Designing an antibody Fv against a MazG-like domain

An acidic, largely helical surface poses a problem of compensation: each carboxylate that a binder covers gives up water and needs a polar partner in return. The site studied here, on an NTP pyrophosphohydrolase MazG-like domain-containing protein, mixed such groups with lysines, glutamines and scattered nonpolar side chains. All structures and binding outcomes below were computed, and none was confirmed by experiment.

Target sequence: MNPTNNLNELTIQIKQWAVDKGLDEAQPEKQMLKLVEEVGELAQGLAKGNLDQVIDSIGDVYVVLTILSMQMDLDIKDCIAAAYAEISDRKGKMIDGVFIKQEDL

Starting Fv: VH: EVQLLESGGGLVQPGGSLRLSCAASGFTFSESAMGWVRQAPGKGLEWVSSINGDGSIIYYADSVKGRFTISRDNSKNTLYLQMNSLRAEDTAVYYCAKGPNRPSLHLFGYWGQGTLVTVSS VL: DIQMTQSPSSLSASVGDRVTITCRASQYISERLNWYQQKPGKAPKLLIYSAVLRKSGVPSRFSGSGSGTDFTLTISSLQPEDFATYYCQQDYSTSATFGQGTKVEIK

Computed backbone of the complex, before any changes:
């Protein structure tokens, strides 16, 4: 085994797996339902202190979002880049564990 | 099984018109982008036009813009190409092609066998 | 229009050879590059899309790579049935464009 922590390689493997299963051509609405399920499982893991469930659910959310992006003819890398461009200059501070944007202070 | 069957090709004089049809089956026609790709004898592939599932987005190659009109009738599962003001360089096999069941306009996953259009004086 | 230039225009190779075909876009197209195979007298068939993804049913000896402007199709061990012409095509812009094609002949 030649394990790599290269997120790009993992994402390509996820995409190819989705193609082989026909998931990239399935309905985005059903993929959205899967996302809600996985977020719910993540919330449960946090509430119960179940680290294995948290790890699995975070990974599953990424897989779901990757497939949803394919269904919309988008690349998750581009979606993330757009999000980072939005936040890269953002000002604000932490209050009670939550980042509050400068304009909301 | 995705099936695409082109018809309407033939011999026509320069300046003439033809209408190509593509009968589609084996998939939900209204959810797929469709396109026309042509190939002159002994030459490579050339994209002609693409249309999205509900017909609201249409693109043409510059070489055919203003002369060709792509359309679809989703109630009949049929794609059309109206070709006007034909020129010798329009001589080609015309392929009907299907995109995926998503909003990709120029990804051609399935192809018909093509119909030959010959423009000759 | 985005111009797509394939290299080489033709090649001859033996069964079992590793074959590499390149495609260069005249401007940035991200990963929006597709590869098609066409055998004589037949319609084209999609092999690879999004630069790297094999269409279902395509043998694993076919692989794609590249991003931006430079792309490669590789056949890791050429088989007799791989005698065909291969086309790259971008779907980044509102007008799709194909490369001129690469003819692969088996010695």
């Amino acid at each position: 085994m030649n394990p790599t922590n290269n997120l790009n390689e993992l994402t390509i493997q996820i995409k190819q797996w989705a193609v082989d299963k026909g998931l990239d051509e399935a309905q985005p609405e059903k993929q959205m339902l899967k996302l809600v399920e996985e977020v719910g499982e993540l919330a449960q893991g946090l509430a119960k202190g179940n680290l294995d469930q948290v790890i699995d659910s975070i990974g599953d959310v990424y897989v779901v979002l990757t497939i949803l992006s394919m269904q919309m003819d988008l690349d998750i890398k581009d979606c993330i880049a757009a999000a980072y461009a939005e936040i890269s200059d953002r000002k604000g501070k932490m209050i009670d564990g939550v980042f509050i944007k400068q304009e909301d202070l | 099984e995705v099936q695409l069957l082109e018809s309407g090709g033939g011999l026509v004089q320069p300046g003439g018109s033809l209408r190509l049809s593509c009968a589609a089956s084996g998939f939900t026609f209204s959810e797929s982008a469709m396109g026309w790709v042509r190939q002159a004898p002994g030459k490579g592939l050339e994209w002609v036009s693409s249309i999205n599932g509900d017909g609201s987005i249409i693109y043409y190659a510059d070489s055919v813009k203003g002369r060709f009109t792509i359309s679809r009738d989703n109630s009949k599962n049929t794609l059309y190409l109206q070709m006007n003001s034909l020129r010798a360089e329009d001589t080609a096999v015309y392929y009907c092609a299907k995109g995926p069941n998503r909003p990709s306009l120029h990804l051609f996953g399935y192809w018909g066998q093509g119909t030959l259009v010959t423009v000759s004086s | 229009d985005i111009q797509m230039t394939q290299s080489p225009s033709s090649l001859s190779a033996s069964v079992g050879d590793r074959v590499t075909i390149t495609c260069r876009a005249s401007q940035y197209i991200s990963e929006r590059l597709n590869w098609y195979q066409q055998k004589p007298g037949k319609a084209p068939k999609l092999l690879i899309y999004s630069a790297v993804l094999r269409k279902s049913g395509v043998p694993s000896r076919f692989s794609g790579s590249g991003s931006g402007t430079d792309f490669t199709l590789t056949i890791s061990s050429l088989q007799p049935e791989d005698f065909a012409t291969y086309y790259c095509q971008q779907d980044y812009s509102t007008s799709a464009t194909f490369g001129q094609g690469t003819k692969v002949e088996i010695k």

The prefixes H: and L: mark the binder's heavy and light chains, and residues without a prefix belong to the target. Numbering runs sequentially along each chain and follows no antibody convention. Each mutant was made from the best design so far, called the reference, and compared with it.

1. It seemed from the prediction that V to I at position L:52 was strongly unfavorable to binding. This CDR-L2 valine had rested against target I12, whereas the mutant could not be placed on the target with confidence. Isoleucine is also nonpolar and branched but is one carbon larger, so the spot may have had little spare room.

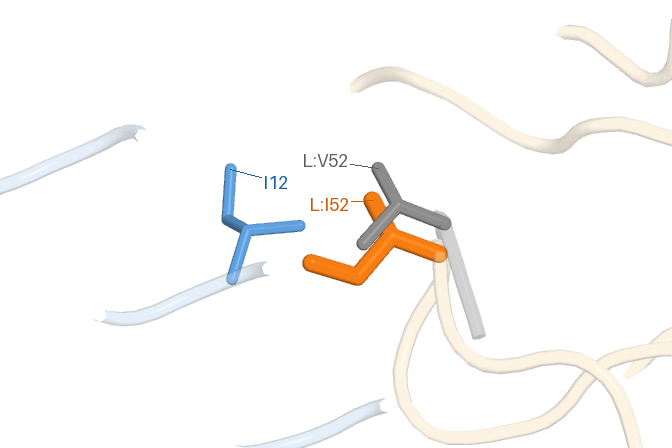
V to I at L:52 is shown beside target I12, with the old side chain gray, the new one orange and the target residue blue. These views use one predicted model apiece and draw its polar contacts as dashes; the description keeps to bonds found in a majority of the models.

2. P to R at position H:100, in CDR-H3, was likely a large setback. The proline had lain against target E25, and with arginine no reliable binding arrangement emerged. A cation near a glutamate looks attractive, but proline's compact shape or its restraint on the loop may have mattered more than charge.

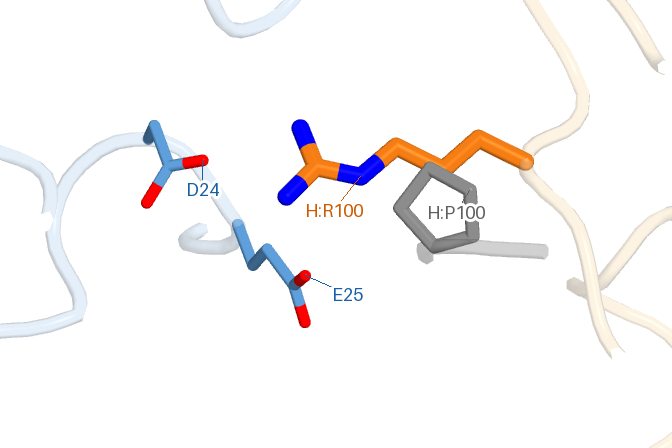
P to R at H:100 is laid onto the earlier design's pose, with target D24 and E25.

3. R to D at position L:32, in CDR-L1, was predicted to fall far short of the reference. The arginine had formed a salt bridge with target D73 and a hydrogen bond to its backbone; the mutant's placement was uncertain. Reversing the charge probably turned attraction into repulsion while also removing the hydrogen-bond donor.

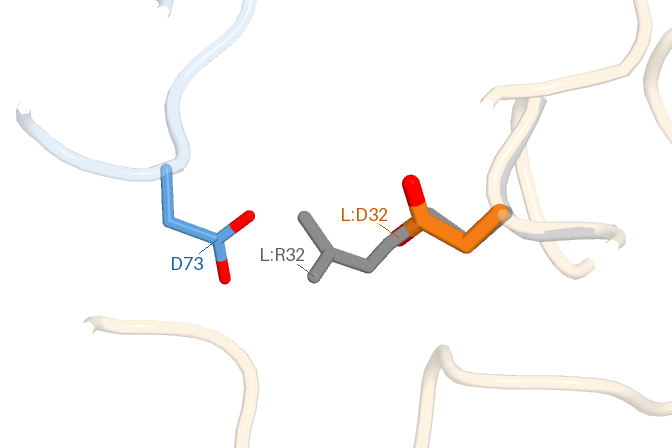
R to D at L:32 is laid onto the earlier design's pose, with target D73.

4. R to Q at position L:54, in CDR-L2, was a predicted loss for binding. The arginine had hydrogen-bonded to target Q16 through its own backbone, and the mutant gave no dependable model of the complex. Glutamine has the same backbone, so that contact did not explain the loss. Giving up positive charge near an acidic target was one possible cause.

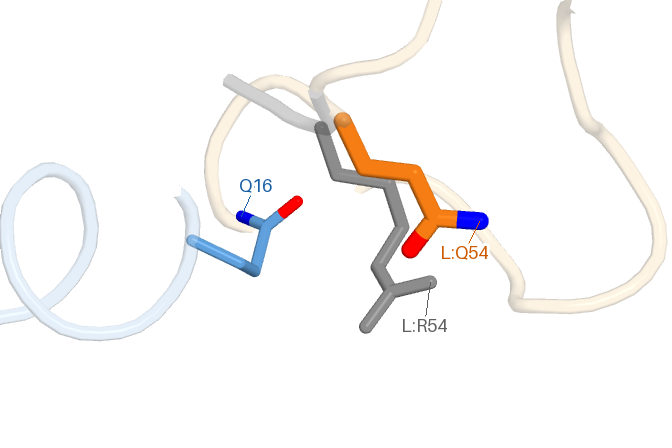
R to Q at L:54 is shown with target Q16.

5. According to the prediction, the mutant with P to N at position H:100 bound worse than the reference. The proline's contact with target E25 again gave way to an ill-defined complex, though the penalty was smaller than with arginine. Since a small neutral replacement and a long charged one both did harm, the ring itself seemed useful.

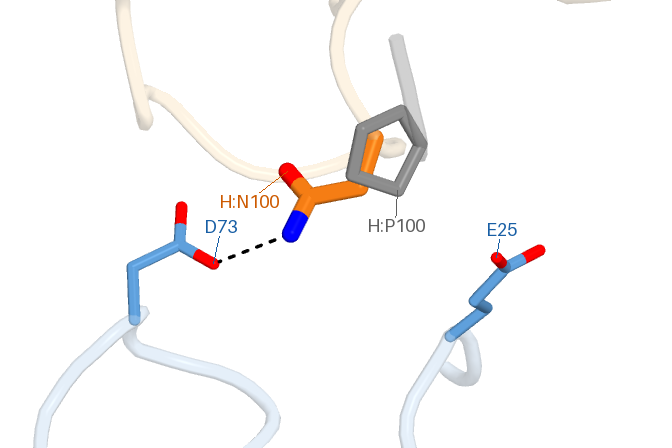
P to N at H:100 is shown with target E25 and D73.

6. After Y to L at position L:49, in the framework, the binder was expected to gain affinity, and this mutant became the reference. Leucine kept the tyrosine's packing against target V19 but gave up its hydrogen bond to D24. CDR-H3 also adjusted: the backbone of H:N101 bonded to E25, H:R102 gained contact with E25 and a salt bridge to D73, and H:P100 lost its packing on E25. The smaller nonpolar side chain may have let the loop settle more favorably.

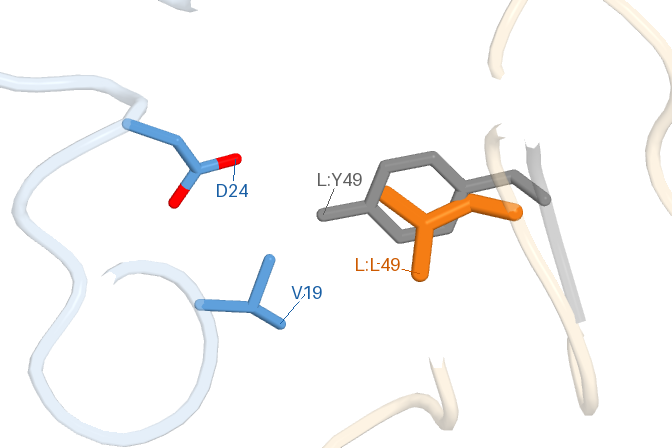
Y to L at L:49 is shown with target V19 and D24.

7. N to Y at position H:101, placed in the new reference, seemed unfavorable to predicted binding. This CDR-H3 residue lost its backbone hydrogen bond to target E25, and the ring only grazed E25, A26, Q27 and Q71. Elsewhere H:R102 slipped off E25, while H:E31 gained a hydrogen bond to Q27 and L:K55 a salt bridge to E25. These gains apparently could not offset a poorly seated ring.

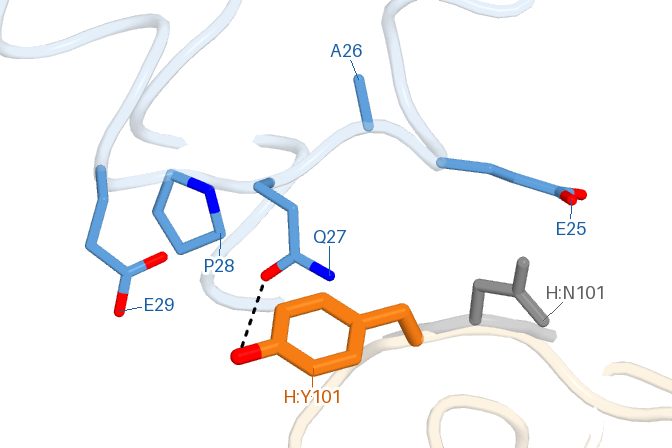
N to Y at H:101 is shown with target residues E25 through E29.

8. S to T at position L:95, in CDR-L3, was likely a wash, and it was not carried forward. Neither residue made lasting contact with the target, which probably explained the indifference. H:R102 lost its packing against E25 here too, suggesting that this contact counted for little.

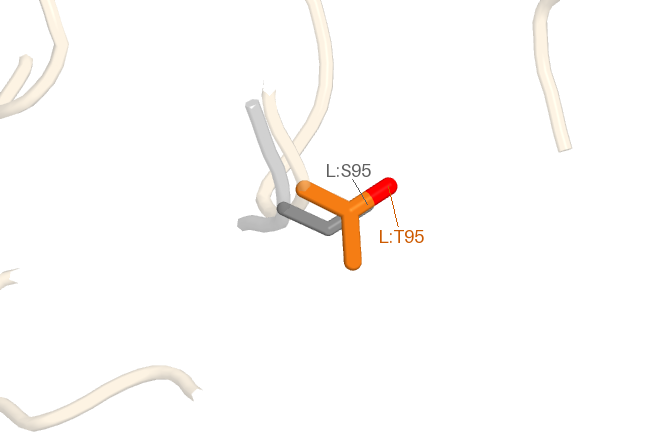
S to T at L:95 is shown, with no target residue close enough to draw.

9. R to I at position H:102 left the mutant's computed standing far below the reference. This CDR-H3 arginine had formed salt bridges with target D24 and D73 while lying against E25 and Q71. With isoleucine, no convincing complex was found. A short, branched hydrocarbon presumably offered nothing to the surrounding carboxylates.

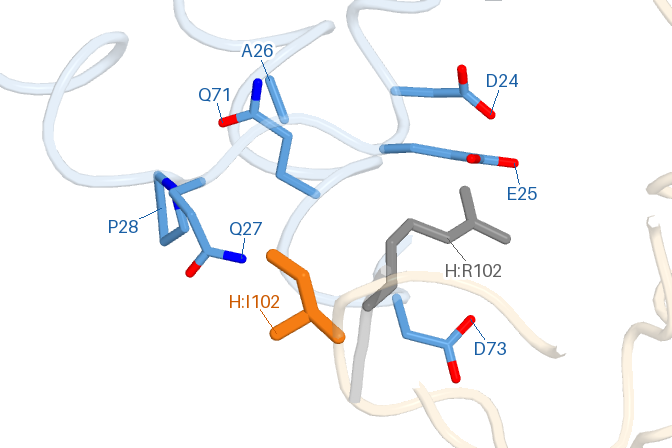
R to I at H:102 is shown among target residues including D24, E25, Q71 and D73.

10. R to G at position H:102 was a large predicted loss for binding. Glycine removed the charge that had paired with target D24 and D73, along with the side chain that had met E25 and Q71, and the binding geometry became uncertain. Added flexibility may have hurt, but the simplest reading of both swaps here was that the site favored a long cation.

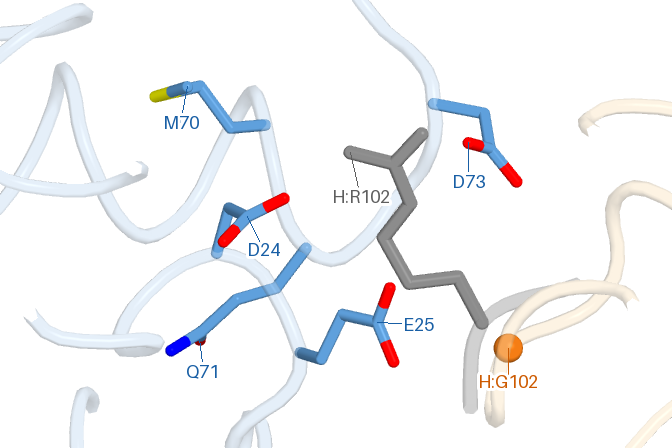
R to G at H:102 is laid onto the earlier design's pose, with target D24, E25, M70, Q71 and D73.

11. According to the prediction, the mutant with P to Y at position H:103 bound far better, and it became the reference, with L:L49 retained. The CDR-H3 proline had only brushed target Q71 and D73, whereas tyrosine packed against M72 and the binder shifted on the target. H:E31 now met Q27, H:P100 returned to E25, and H:N101 traded its bond to E25 for one to the backbone of Q71. H:R102 gave up its D24 salt bridge and its E25 contact. Aromatic rings pair well with methionine's polarizable side chain, although the gain could also have come from the wider rearrangement.

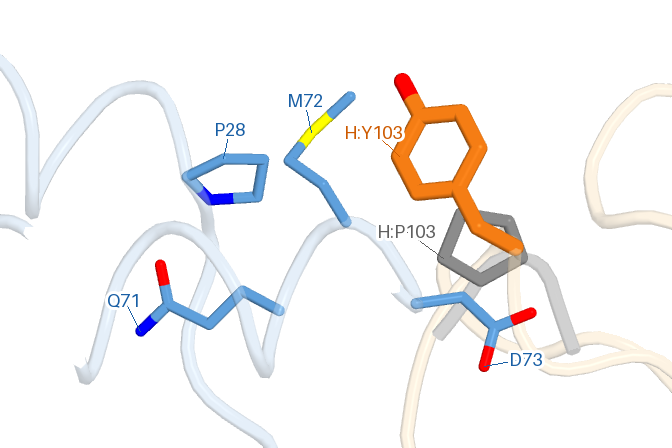
P to Y at H:103 is shown with target P28, Q71, M72 and D73.

12. After L to F at position L:53, in CDR-L2, the binder was expected to lose affinity relative to the reference. Phenylalanine kept the leucine's contacts with target K15 and Q16 and also reached I12, while L:R32 lost its hydrogen bond to the D73 backbone. The larger ring may have fitted awkwardly against the helix despite touching more of it.

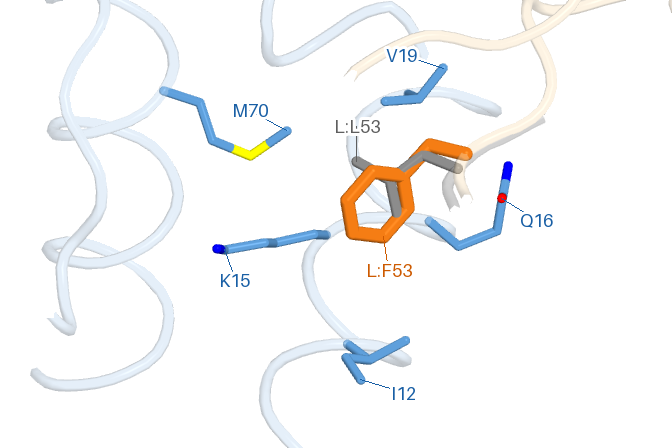
L to F at L:53 is shown with target I12, K15, Q16, V19 and M70.

13. Y to R at position H:103 seemed inconsequential for predicted binding, so tyrosine stayed. Arginine likewise lay against target M72 and added a hydrogen bond to its backbone, while L:R32 lost its bond to the D73 backbone. An aromatic ring thus appeared dispensable, provided the side chain was long enough to cover the methionine.

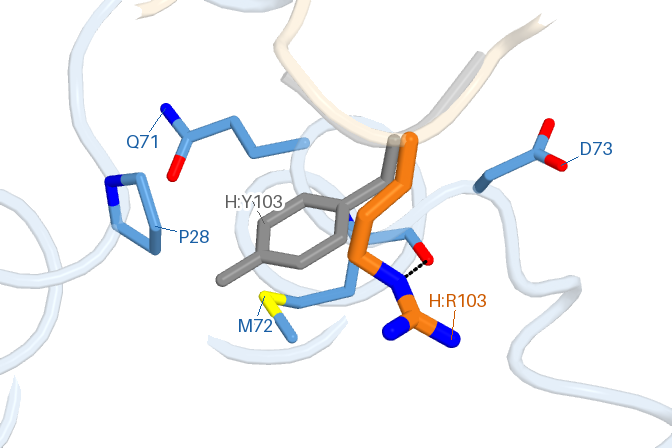
Y to R at H:103 is shown with target P28, Q71, M72 and D73.

14. Y to D at position H:103 was likely a setback. Where tyrosine had packed against target M72, aspartate made only glancing contact with M72 and D73. It was probably too short, as proline had been, and it also brought negative charge toward a target carboxylate.

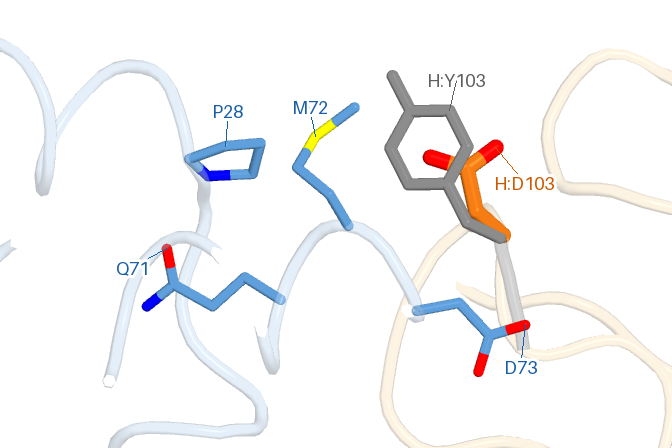
Y to D at H:103 is shown with target P28, Q71, M72 and D73.

15. R to P at position L:54 was computed to underperform the reference by a wide margin. The backbone hydrogen bond to target Q16 survived, so the contacts did not account for the result. Both swaps at this position removed a positive charge, and proline may additionally have strained CDR-L2.

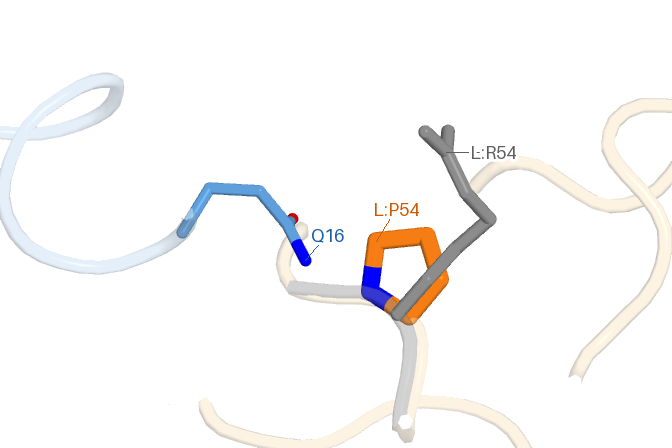
R to P at L:54 is shown with target Q16.

16. L to P at position L:53 was a heavy loss for modelled binding. Leucine had lain along target K15 and Q16, but the mutant had no trustworthy placement. Proline has less reach and restricts the backbone, and either could have spoiled the fit. Taken with the phenylalanine result, this suggested a preference for a medium-sized aliphatic side chain.

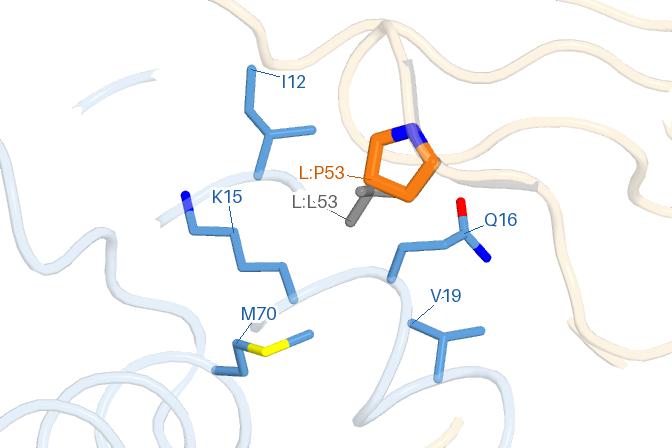
L to P at L:53 is laid onto the earlier design's pose, with target I12, K15, Q16, V19 and M70.

The best design overall was mutant 11, which combined Y to L at position L:49 with P to Y at position H:103. It was predicted to bind far better than the starting Fv, and its interface was modelled with confidence.

Final Fv: VH: EVQLLESGGGLVQPGGSLRLSCAASGFTFSESAMGWVRQAPGKGLEWVSSINGDGSIIYYADSVKGRFTISRDNSKNTLYLQMNSLRAEDTAVYYCAKGPNRYSLHLFGYWGQGTLVTVSS VL: DIQMTQSPSSLSASVGDRVTITCRASQYISERLNWYQQKPGKAPKLLILSAVLRKSGVPSRFSGSGSGTDFTLTISSLQPEDFATYYCQQDYSTSATFGQGTKVEIK

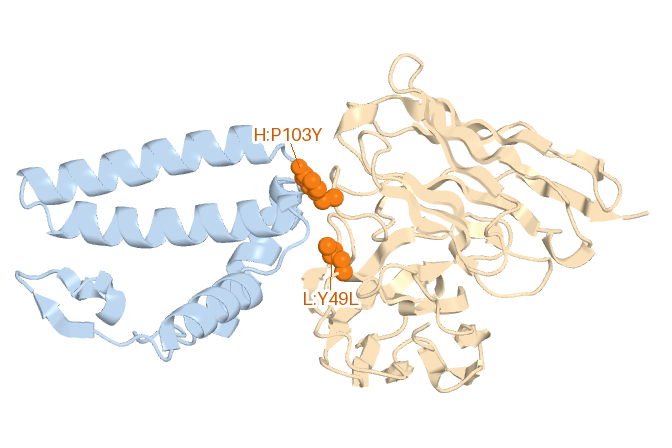
The whole final complex is shown with the target pale blue, the binder pale orange and the side chains that differ from the start as orange spheres.

For this target, the predictions favored positive charge facing the acidic residues, above all arginine at L:32 and H:102. In the final model L:R32 held D73, while H:R102 lay against P28 and paired with E29. Earlier models had paired it with D24 and D73, so the case for arginine was firmer than the identity of its partner. Around it, CDR-H3 did best with proline at H:100 against E25, asparagine at H:101 against Q71, and a large side chain at H:103, tyrosine or arginine, to cover M72.

Along the helix bearing I12, K15, Q16 and V19, the predictions favored modest aliphatic side chains: leucine at L:49, valine at L:52 and leucine at L:53. Arginine was preferred at L:54, although its contact ran through the backbone. Further contacts came from H:E31 with Q27, H:S104 with D73, H:Y110 and L:K55 with E25, and L:E31 with K77, near the like-charged D75. Those binder positions were never varied, so their importance remained unknown.

The predictions argued against removing the arginines at L:32, L:54 or H:102, placing aspartate near D73, adding bulk at L:52, L:53 or H:101, and introducing proline at L:53 or L:54. Existing prolines had to be judged by position, since H:100 did best with its ring kept, while H:103 gained from a side chain with more reach.